Side-chain changes in a minibinder against a bacterial DUF2203 family protein

The target is a bacterial DUF2203 family protein, or possibly one domain of it, with the sequence: MAEYKTKRIFTYEEALEALPQVQKITTEAIQEISVLAAQIFALRDEDQKKRYEKQQAVIVNNWVQTLEQMGCEVKGLWLVDFDNGEGYYCWQYPESNLEYFHGYTEGFAGRSKLF

The starting design is a minibinder of 94 residues: MNYFYLSKEDLKPKIKEIKDFIDDIDENIPKLVKEKNTEDVIRIFGFLFFILQYLSEQVEEQGSPTLEQKVEDLQDKLEDAFYKYLEELEEAKQ

Modelled complex:
Amino acid sequence: MAEYKTKRIFTYEEALEALPQVQKITTEAIQEISVLAAQIFALRDEDQKKRYEKQQAVIVNNWVQTLEQMGCEVKGLWLVDFDNGEGYYCWQYPESNLEYFHGYTEGFAGRSKLF
Amino acid sequence: MNYFYLSKEDLKPKIKEIKDFIDDIDENIPKLVKEKNTEDVIRIFGFLFFILQYLSEQVEEQGSPTLEQKVEDLQDKLEDAFYKYLEELEEAKQ
């Protein structure tokens, strides 16, 4: 599992080319998780709730693994960073474009628009 | 579930974004009933329940009682909004 991680430095253009697939993978994970979460809320059966929560955990783990195999970094739900050698191009679901950047030490809260 | 640790600095804007989304939903329940497919609205609630559970775990890892209370208050508000939505749907059938 851990050896699938790929170290990658992105140009802006490379990150922008990767973004549609990042968006697709993330949207699909969120859709599956959201259906399960609504079902969990309505349940009274604690064993079934735990089974659905385990399914959600698998979905999140697969989402992380897939993005890391593409060379992206996952910093939290639903945040995806593209290392450019000076900091990160920063994307958060459901942003339609890649418009933000932050330094290595500034984190998500310190991000600012590129354009 | 503990996938990543967000700093307190990062958690605050995330909690604020989610709060704003929940407030907007709560203020617009009749509009959601009238204008949106029920399954899509249920998925929106599912998304919010899940992200709040994630945020709850993150604030616990940070040991911040203030942020923990904010997330708990949002969980309660979202639950109330969900029951308001279900109640409004039932009234629309009558």

Every structure and outcome here is a computational prediction, with nothing measured in the laboratory.

Round 1 introduces P13->R and F82->Y into the binder, and the result is a far poorer predicted binder than the starting design. Originally, P13 in the first helix rests against target F108 and A109, while F82 in the third helix meets target F41. The variant cannot be placed reliably on the target. A long, charged arginine may suit the nonpolar loop patch badly, but its effect cannot be separated from that of the added hydroxyl at position 82. The starting design remains the current lead.

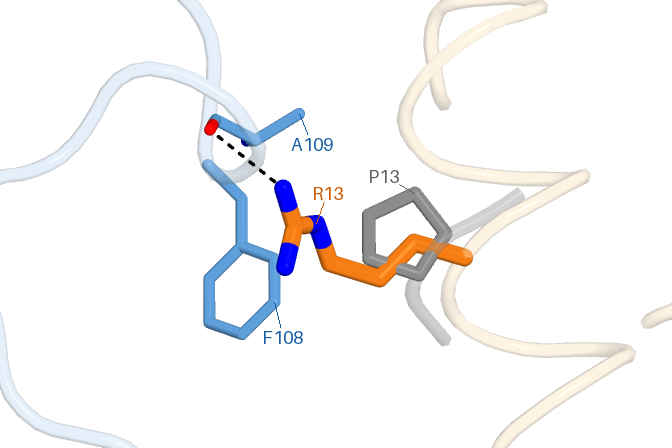
Binder mutation P13->R beside target F108 and A109, with the old side chain in gray, the new one in orange and target residues in blue. In every panel, a dashed line is a polar contact in that particular model; only those that persist from model to model count as bonds in the text.

Round 2 makes Y54->F alone, which is expected to reduce affinity greatly. Y54, in the binder's second helix, lies against target G76 and L77 and forms a hydrogen bond to the L77 backbone. Phenylalanine keeps the ring but lacks the hydroxyl, and no dependable binding arrangement emerges. The hydroxyl therefore appears to be an important anchor, and the tyrosine stays.

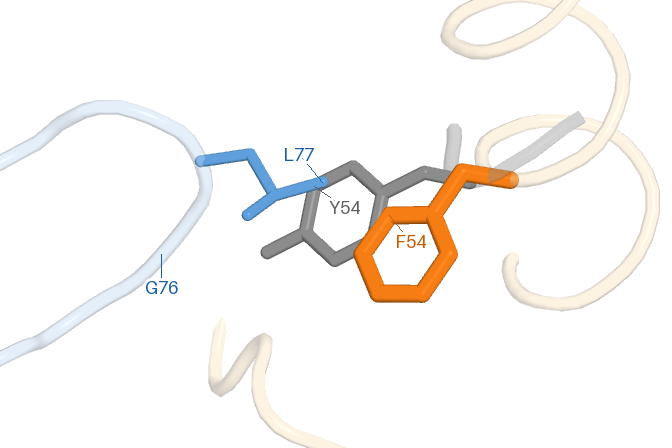
Binder mutation Y54->F with target G76 and L77.

In round 3, F47->E and F82->L together give a poorer predicted binder. Glutamate at position 47, in the second helix, still touches target I30 and Y93, but the hydrogen bond from its backbone to target S34 is gone. L82 has no lasting hold on target F41. The binder's P13 also leaves target F108 and A109, and its K14 loses a hydrogen bond to the backbone of target L77. A charge against a hydrophobic surface and a shorter reach at position 82 could both contribute. Neither is kept.

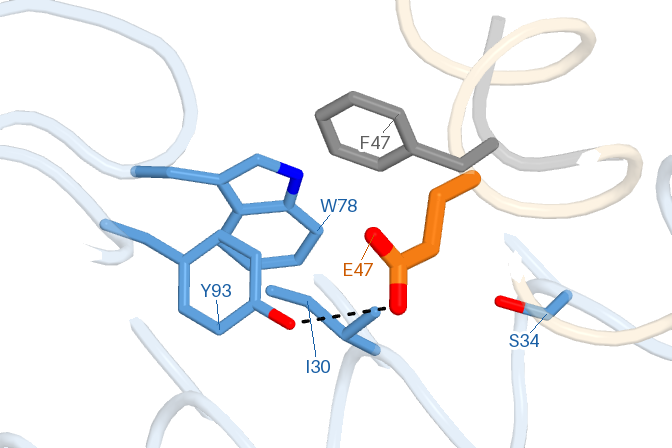
Binder mutation F47->E among target I30, S34, W78 and Y93.

Round 4 tries F50->Y, and the variant is expected to be a much weaker binder. F50 projects from the second helix into a largely hydrophobic pocket formed by target I33, Q56, V60, L77 and W78. With tyrosine, the binder's placement becomes uncertain. The likely reason is that the pocket offers a buried hydroxyl too little room or no suitable partner.

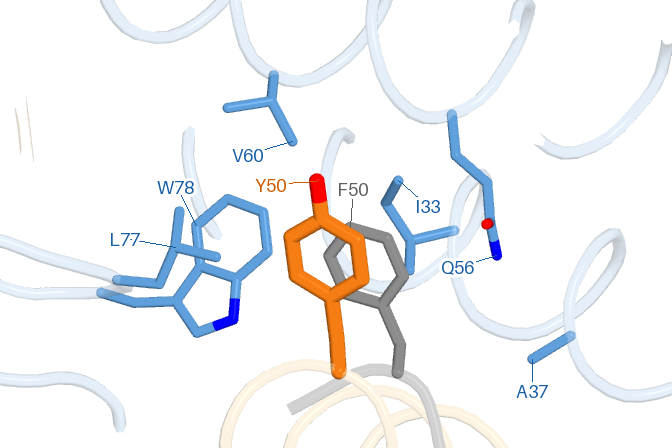
Binder mutation F50->Y with target I33, A37, Q56, V60, L77 and W78.

Round 5 pairs R43->N with F50->Q and is expected to reduce affinity sharply. In the current lead, R43 of the second helix lies along target V35 and F50 occupies its pocket, but the variant yields no trustworthy complex to compare. Replacing a large ring with a polar amide plausibly sacrifices hydrophobic burial, although shortening residue 43 may add to the loss.

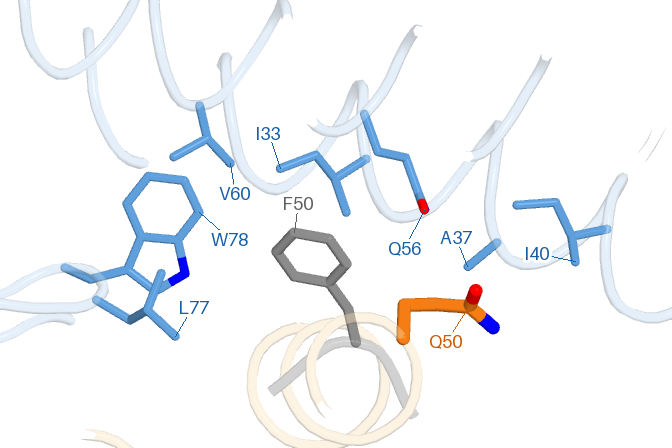
Binder mutation F50->Q with target I33, A37, I40, Q56, V60, L77 and W78.

Round 6 combines F50->Q with E79->F, giving a far poorer predicted binder. E79, in the binder's third helix, contacts target F41, where another aromatic ring might in principle pack well. Any such benefit is hidden, because the binder again finds no well-defined position. The mutation shared with round 5 casts suspicion on Q50, though neither round isolates it. The starting design is still the current lead.

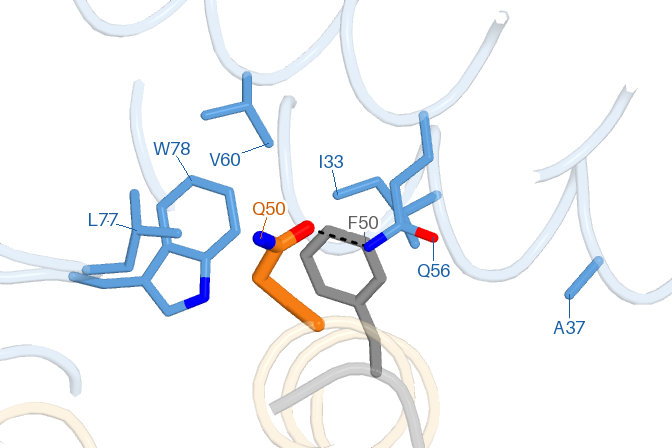
Binder mutation F50->Q amid target I33, A37, Q56, V60, L77 and W78.

Round 7 makes F49->L, which is expected to enhance affinity. F49, in the binder's second helix, touches only target F41. Leucine keeps that contact and also reaches target A37, while the binder's F82 gains a contact with target A38. A smaller, branched hydrophobic side chain seems to let the binder settle more closely against this target helix. The L49 variant becomes the current lead.

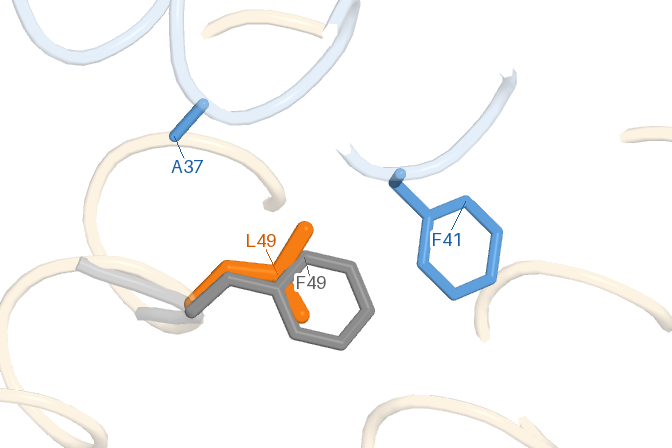
Binder mutation F49->L next to target A37 and F41.

Round 8 adds E17->Q and Y54->F, and the outcome is a far poorer predicted binder than the current lead. Glutamine at position 17, in the first helix, preserves the hydrogen bond to target Q92. F54 still rests on target L77 but cannot bond to its backbone. Farther away, the binder's F82 and Y83 lose their contacts with target A38 and F41, respectively. Given round 2, the missing hydroxyl is the likelier cause. Both mutations are dropped.

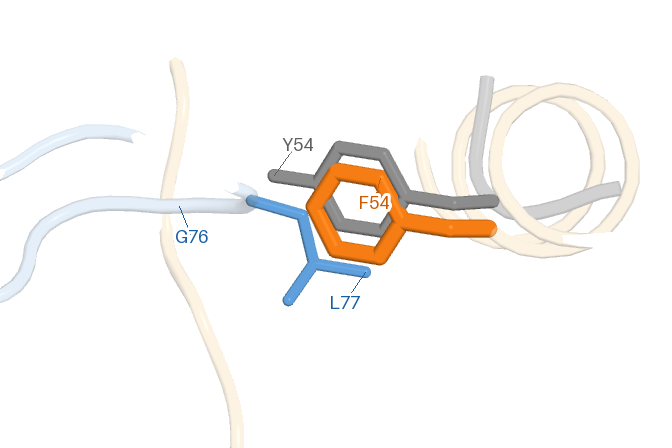
Binder mutation Y54->F beside target G76 and L77.

With I51->M in round 9, the design is expected to be a weaker binder. I51, in the second helix, contacts target L77, and methionine extends to target W78 as well. Its neighbours on the binder fare less well: F47 loses its backbone hydrogen bond to target S34, L49 leaves target A37, and F50 leaves target V60. The longer side chain may push the helix out of its seat, so that a local gain costs more elsewhere.

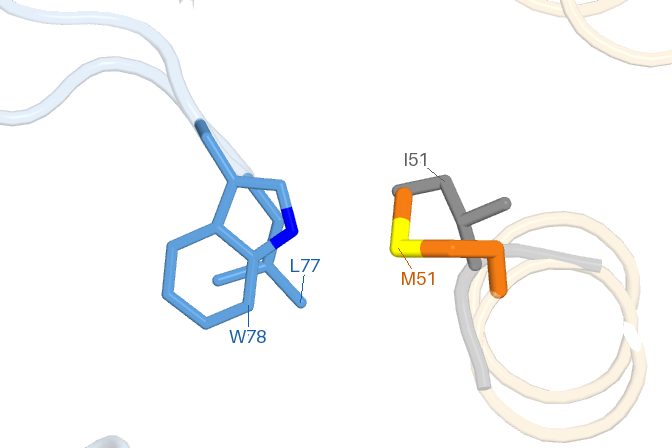
Binder mutation I51->M with target L77 and W78.

Round 10 joins K36->M to I51->M and also produces a poorer predicted binder. Position 36 lies in a binder loop and makes no persistent target contact as either residue. M51 again spans target L77 and W78, and again the binder's F47 loses its bond to target S34 and L49 its contact with target A37. Binder F4 also slips from target V60. The repeated pattern points to M51, and the current lead keeps K36 and I51.

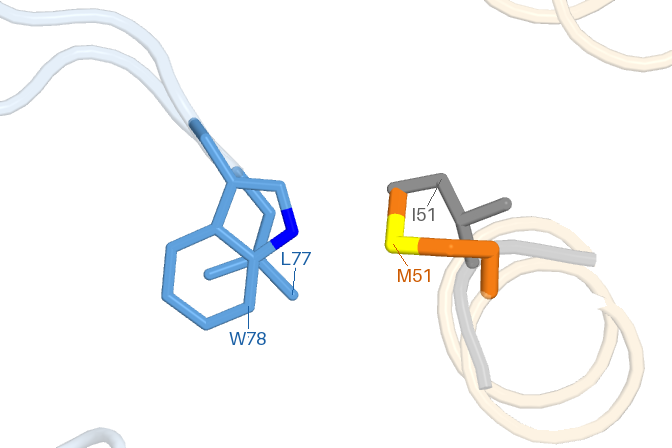
Binder mutation I51->M alongside target L77 and W78.

In round 11, E9->A and Y83->W are expected to reduce affinity greatly. E9, in the binder's first helix, only grazes target A109, whereas Y83 in the third helix leans on target F41. No reliable complex is predicted for the variant. The bulkier tryptophan may not fit among the side chains around target F41, but a contribution from A9 cannot be excluded.

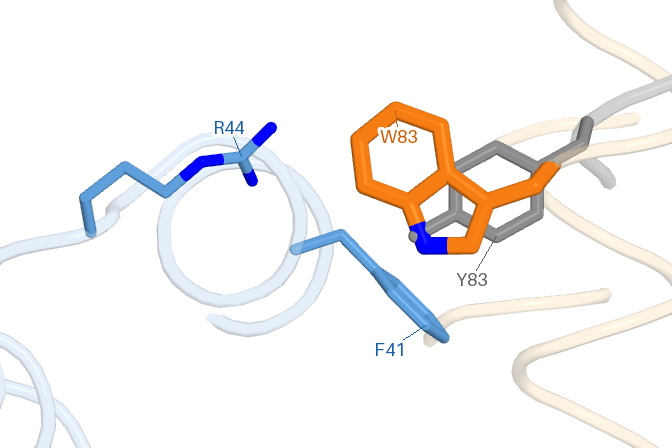
Binder mutation Y83->W near target F41 and R44.

Round 12 brings L49->Q and Y83->R, making a much poorer predicted binder. Q49 retains target F41 but loses target A37, and R83 no longer engages the target. Binder F82 also loses target A38, so the contacts gained in round 7 disappear. Near the binder's N terminus, Y3 replaces F4 against target V60, and F4 meets target K75. The patch around target F41 probably prefers nonpolar partners, though the two mutations cannot be judged separately.

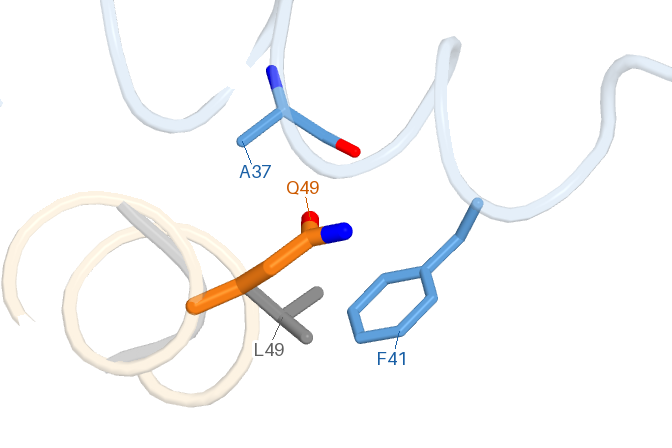
Binder mutation L49->Q with target A37 and F41.

Round 13 tests K14->M with Y83->E, and this design is expected to be a weaker binder. K14, in the first helix, touches target F108 and forms hydrogen bonds to target Q92 and the backbone of target L77. Methionine keeps only the nonpolar contact, and E83 loses target F41. Binder I42, F45 and I51 gain contacts with target A38, F41 and W78, respectively, while binder F47 loses target S34 and Y93 and binder L49 loses target A37. The new packing apparently does not make up for the losses.

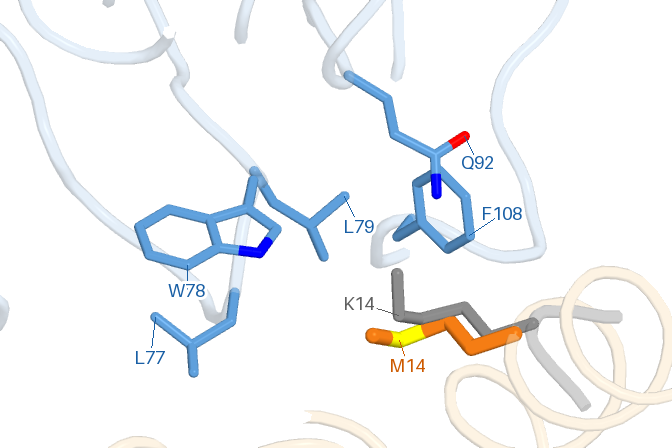
Binder mutation K14->M with target L77, W78, L79, Q92 and F108.

Round 14, with E17->A and F47->M, yields a far poorer predicted binder. Alanine cannot form the side-chain hydrogen bond that E17 makes to target Q92, and methionine replaces the flat ring lying against target I30 and Y93 with a flexible chain. The variant's position is too uncertain to show which change matters more.

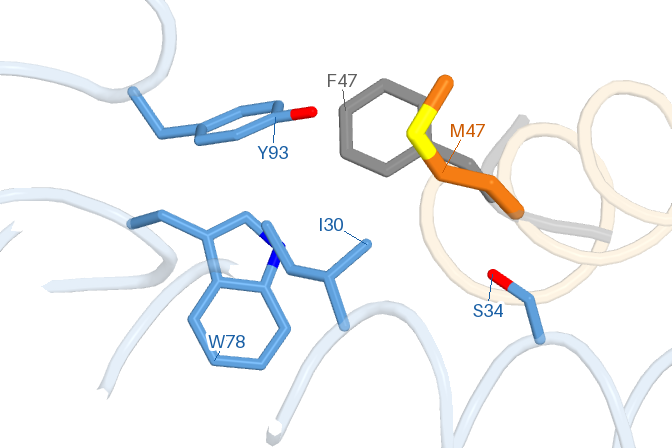
Binder mutation F47->M among target I30, S34, W78 and Y93.

Round 15 applies Y54->F by itself to the current lead, and it is expected to reduce affinity severely. Without the hydroxyl that bonds to the backbone of target L77, the binder again has no dependable placement. The improvement at position 49 thus does not seem to make this bond dispensable. The current lead still carries only F49->L.

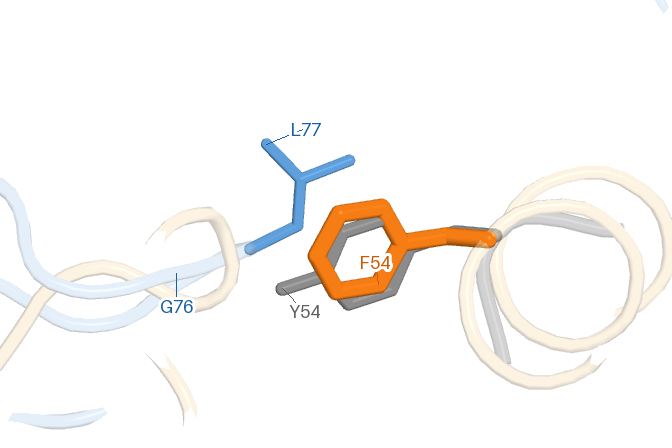
Binder mutation Y54->F, with the variant overlaid on the earlier design's pose, beside target G76 and L77.

Round 16 introduces P13->V and R43->K, and the result is a better predicted binder. V13 touches target F108 and A109 as proline does, and K43 takes over arginine's contact with target V35. The new contact is elsewhere, between binder L6 and target G76. Valine restores a backbone amide hydrogen to the first helix while staying small and nonpolar, which may help, but the contacts do not reveal which mutation is responsible. Both are carried into the current lead.

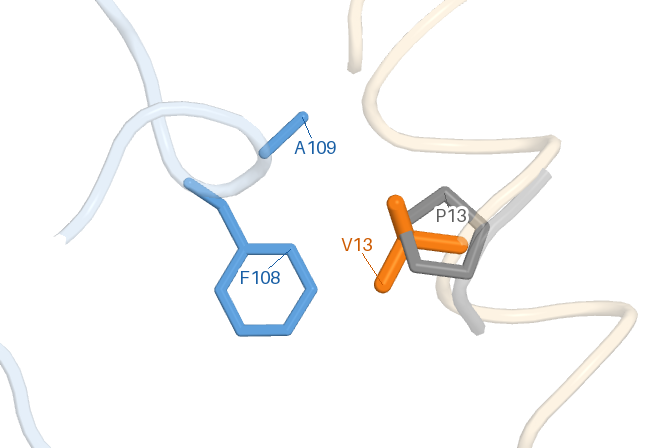
Binder mutation P13->V beside target F108 and A109.

Round 17 combines K14->I with Y54->F and is expected to reduce affinity. I14 still contacts target F108, and F54 still lies against target G76 and L77. However, both positions lose their hydrogen bonds to the backbone of target L77, and position 14 loses its bond to target Q92. Binder M1 gains target V60, while binder Y83 leaves target F41. The loss is smaller than in the other rounds containing Y54->F, a difference the contacts do not explain. Neither mutation is retained.

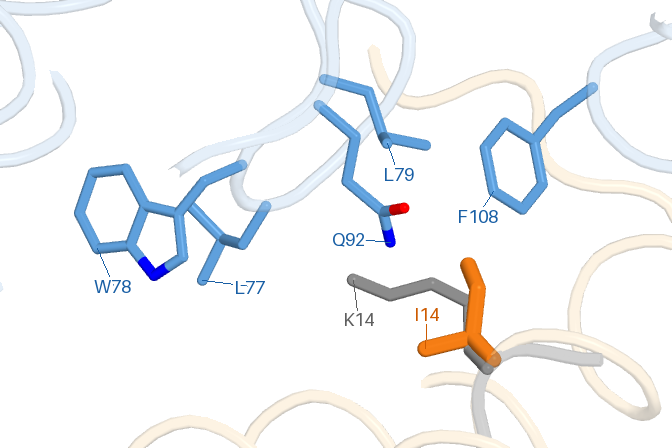
Binder mutation K14->I with target L77, W78, L79, Q92 and F108.

The best design overall comes from round 16 and carries P13->V, R43->K and F49->L. It is a far better predicted binder than the starting design, and its interface is modelled with confidence. Its sequence is: MNYFYLSKEDLKVKIKEIKDFIDDIDENIPKLVKEKNTEDVIKIFGFLLFILQYLSEQVEEQGSPTLEQKVEDLQDKLEDAFYKYLEELEEAKQ

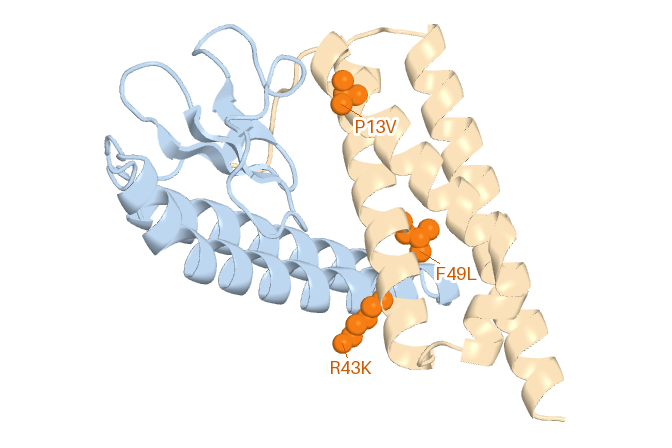
The whole final complex, with the target in pale blue, the binder in pale orange and the side chains that differ from the start as orange spheres.

Against this target, the predictions favor a hydrophobic second helix on the binder: phenylalanine at 50 in the pocket around target I33, V60, L77 and W78, phenylalanine at 47 against target I30 and Y93, and a compact isoleucine at 51. Leucine is preferred to phenylalanine at 49, where it joins binder E79, F82 and Y83 around target F41. The favored design also has well-placed polar groups, most clearly the Y54 hydroxyl, which shares the backbone of target L77 with binder K14. Binder K14 and E17 bond to target Q92, and binder D10, never varied, bonds to the backbone of target F108 and A109. Valine at 13 and lysine at 43 are favored as a pair.

The clearest changes to avoid are removing the hydroxyl at 54, adding one at 50 and lengthening 51 to methionine. With less certainty, since the mutations come in pairs, the predictions also disfavor polar or charged replacements at 47, 49, 50 and 83, tryptophan at 83, arginine at 13, and loss of hydrogen bonding at 14 or 17. They reward modest changes that refine the fit while preserving both the hydrophobic center and its polar anchors.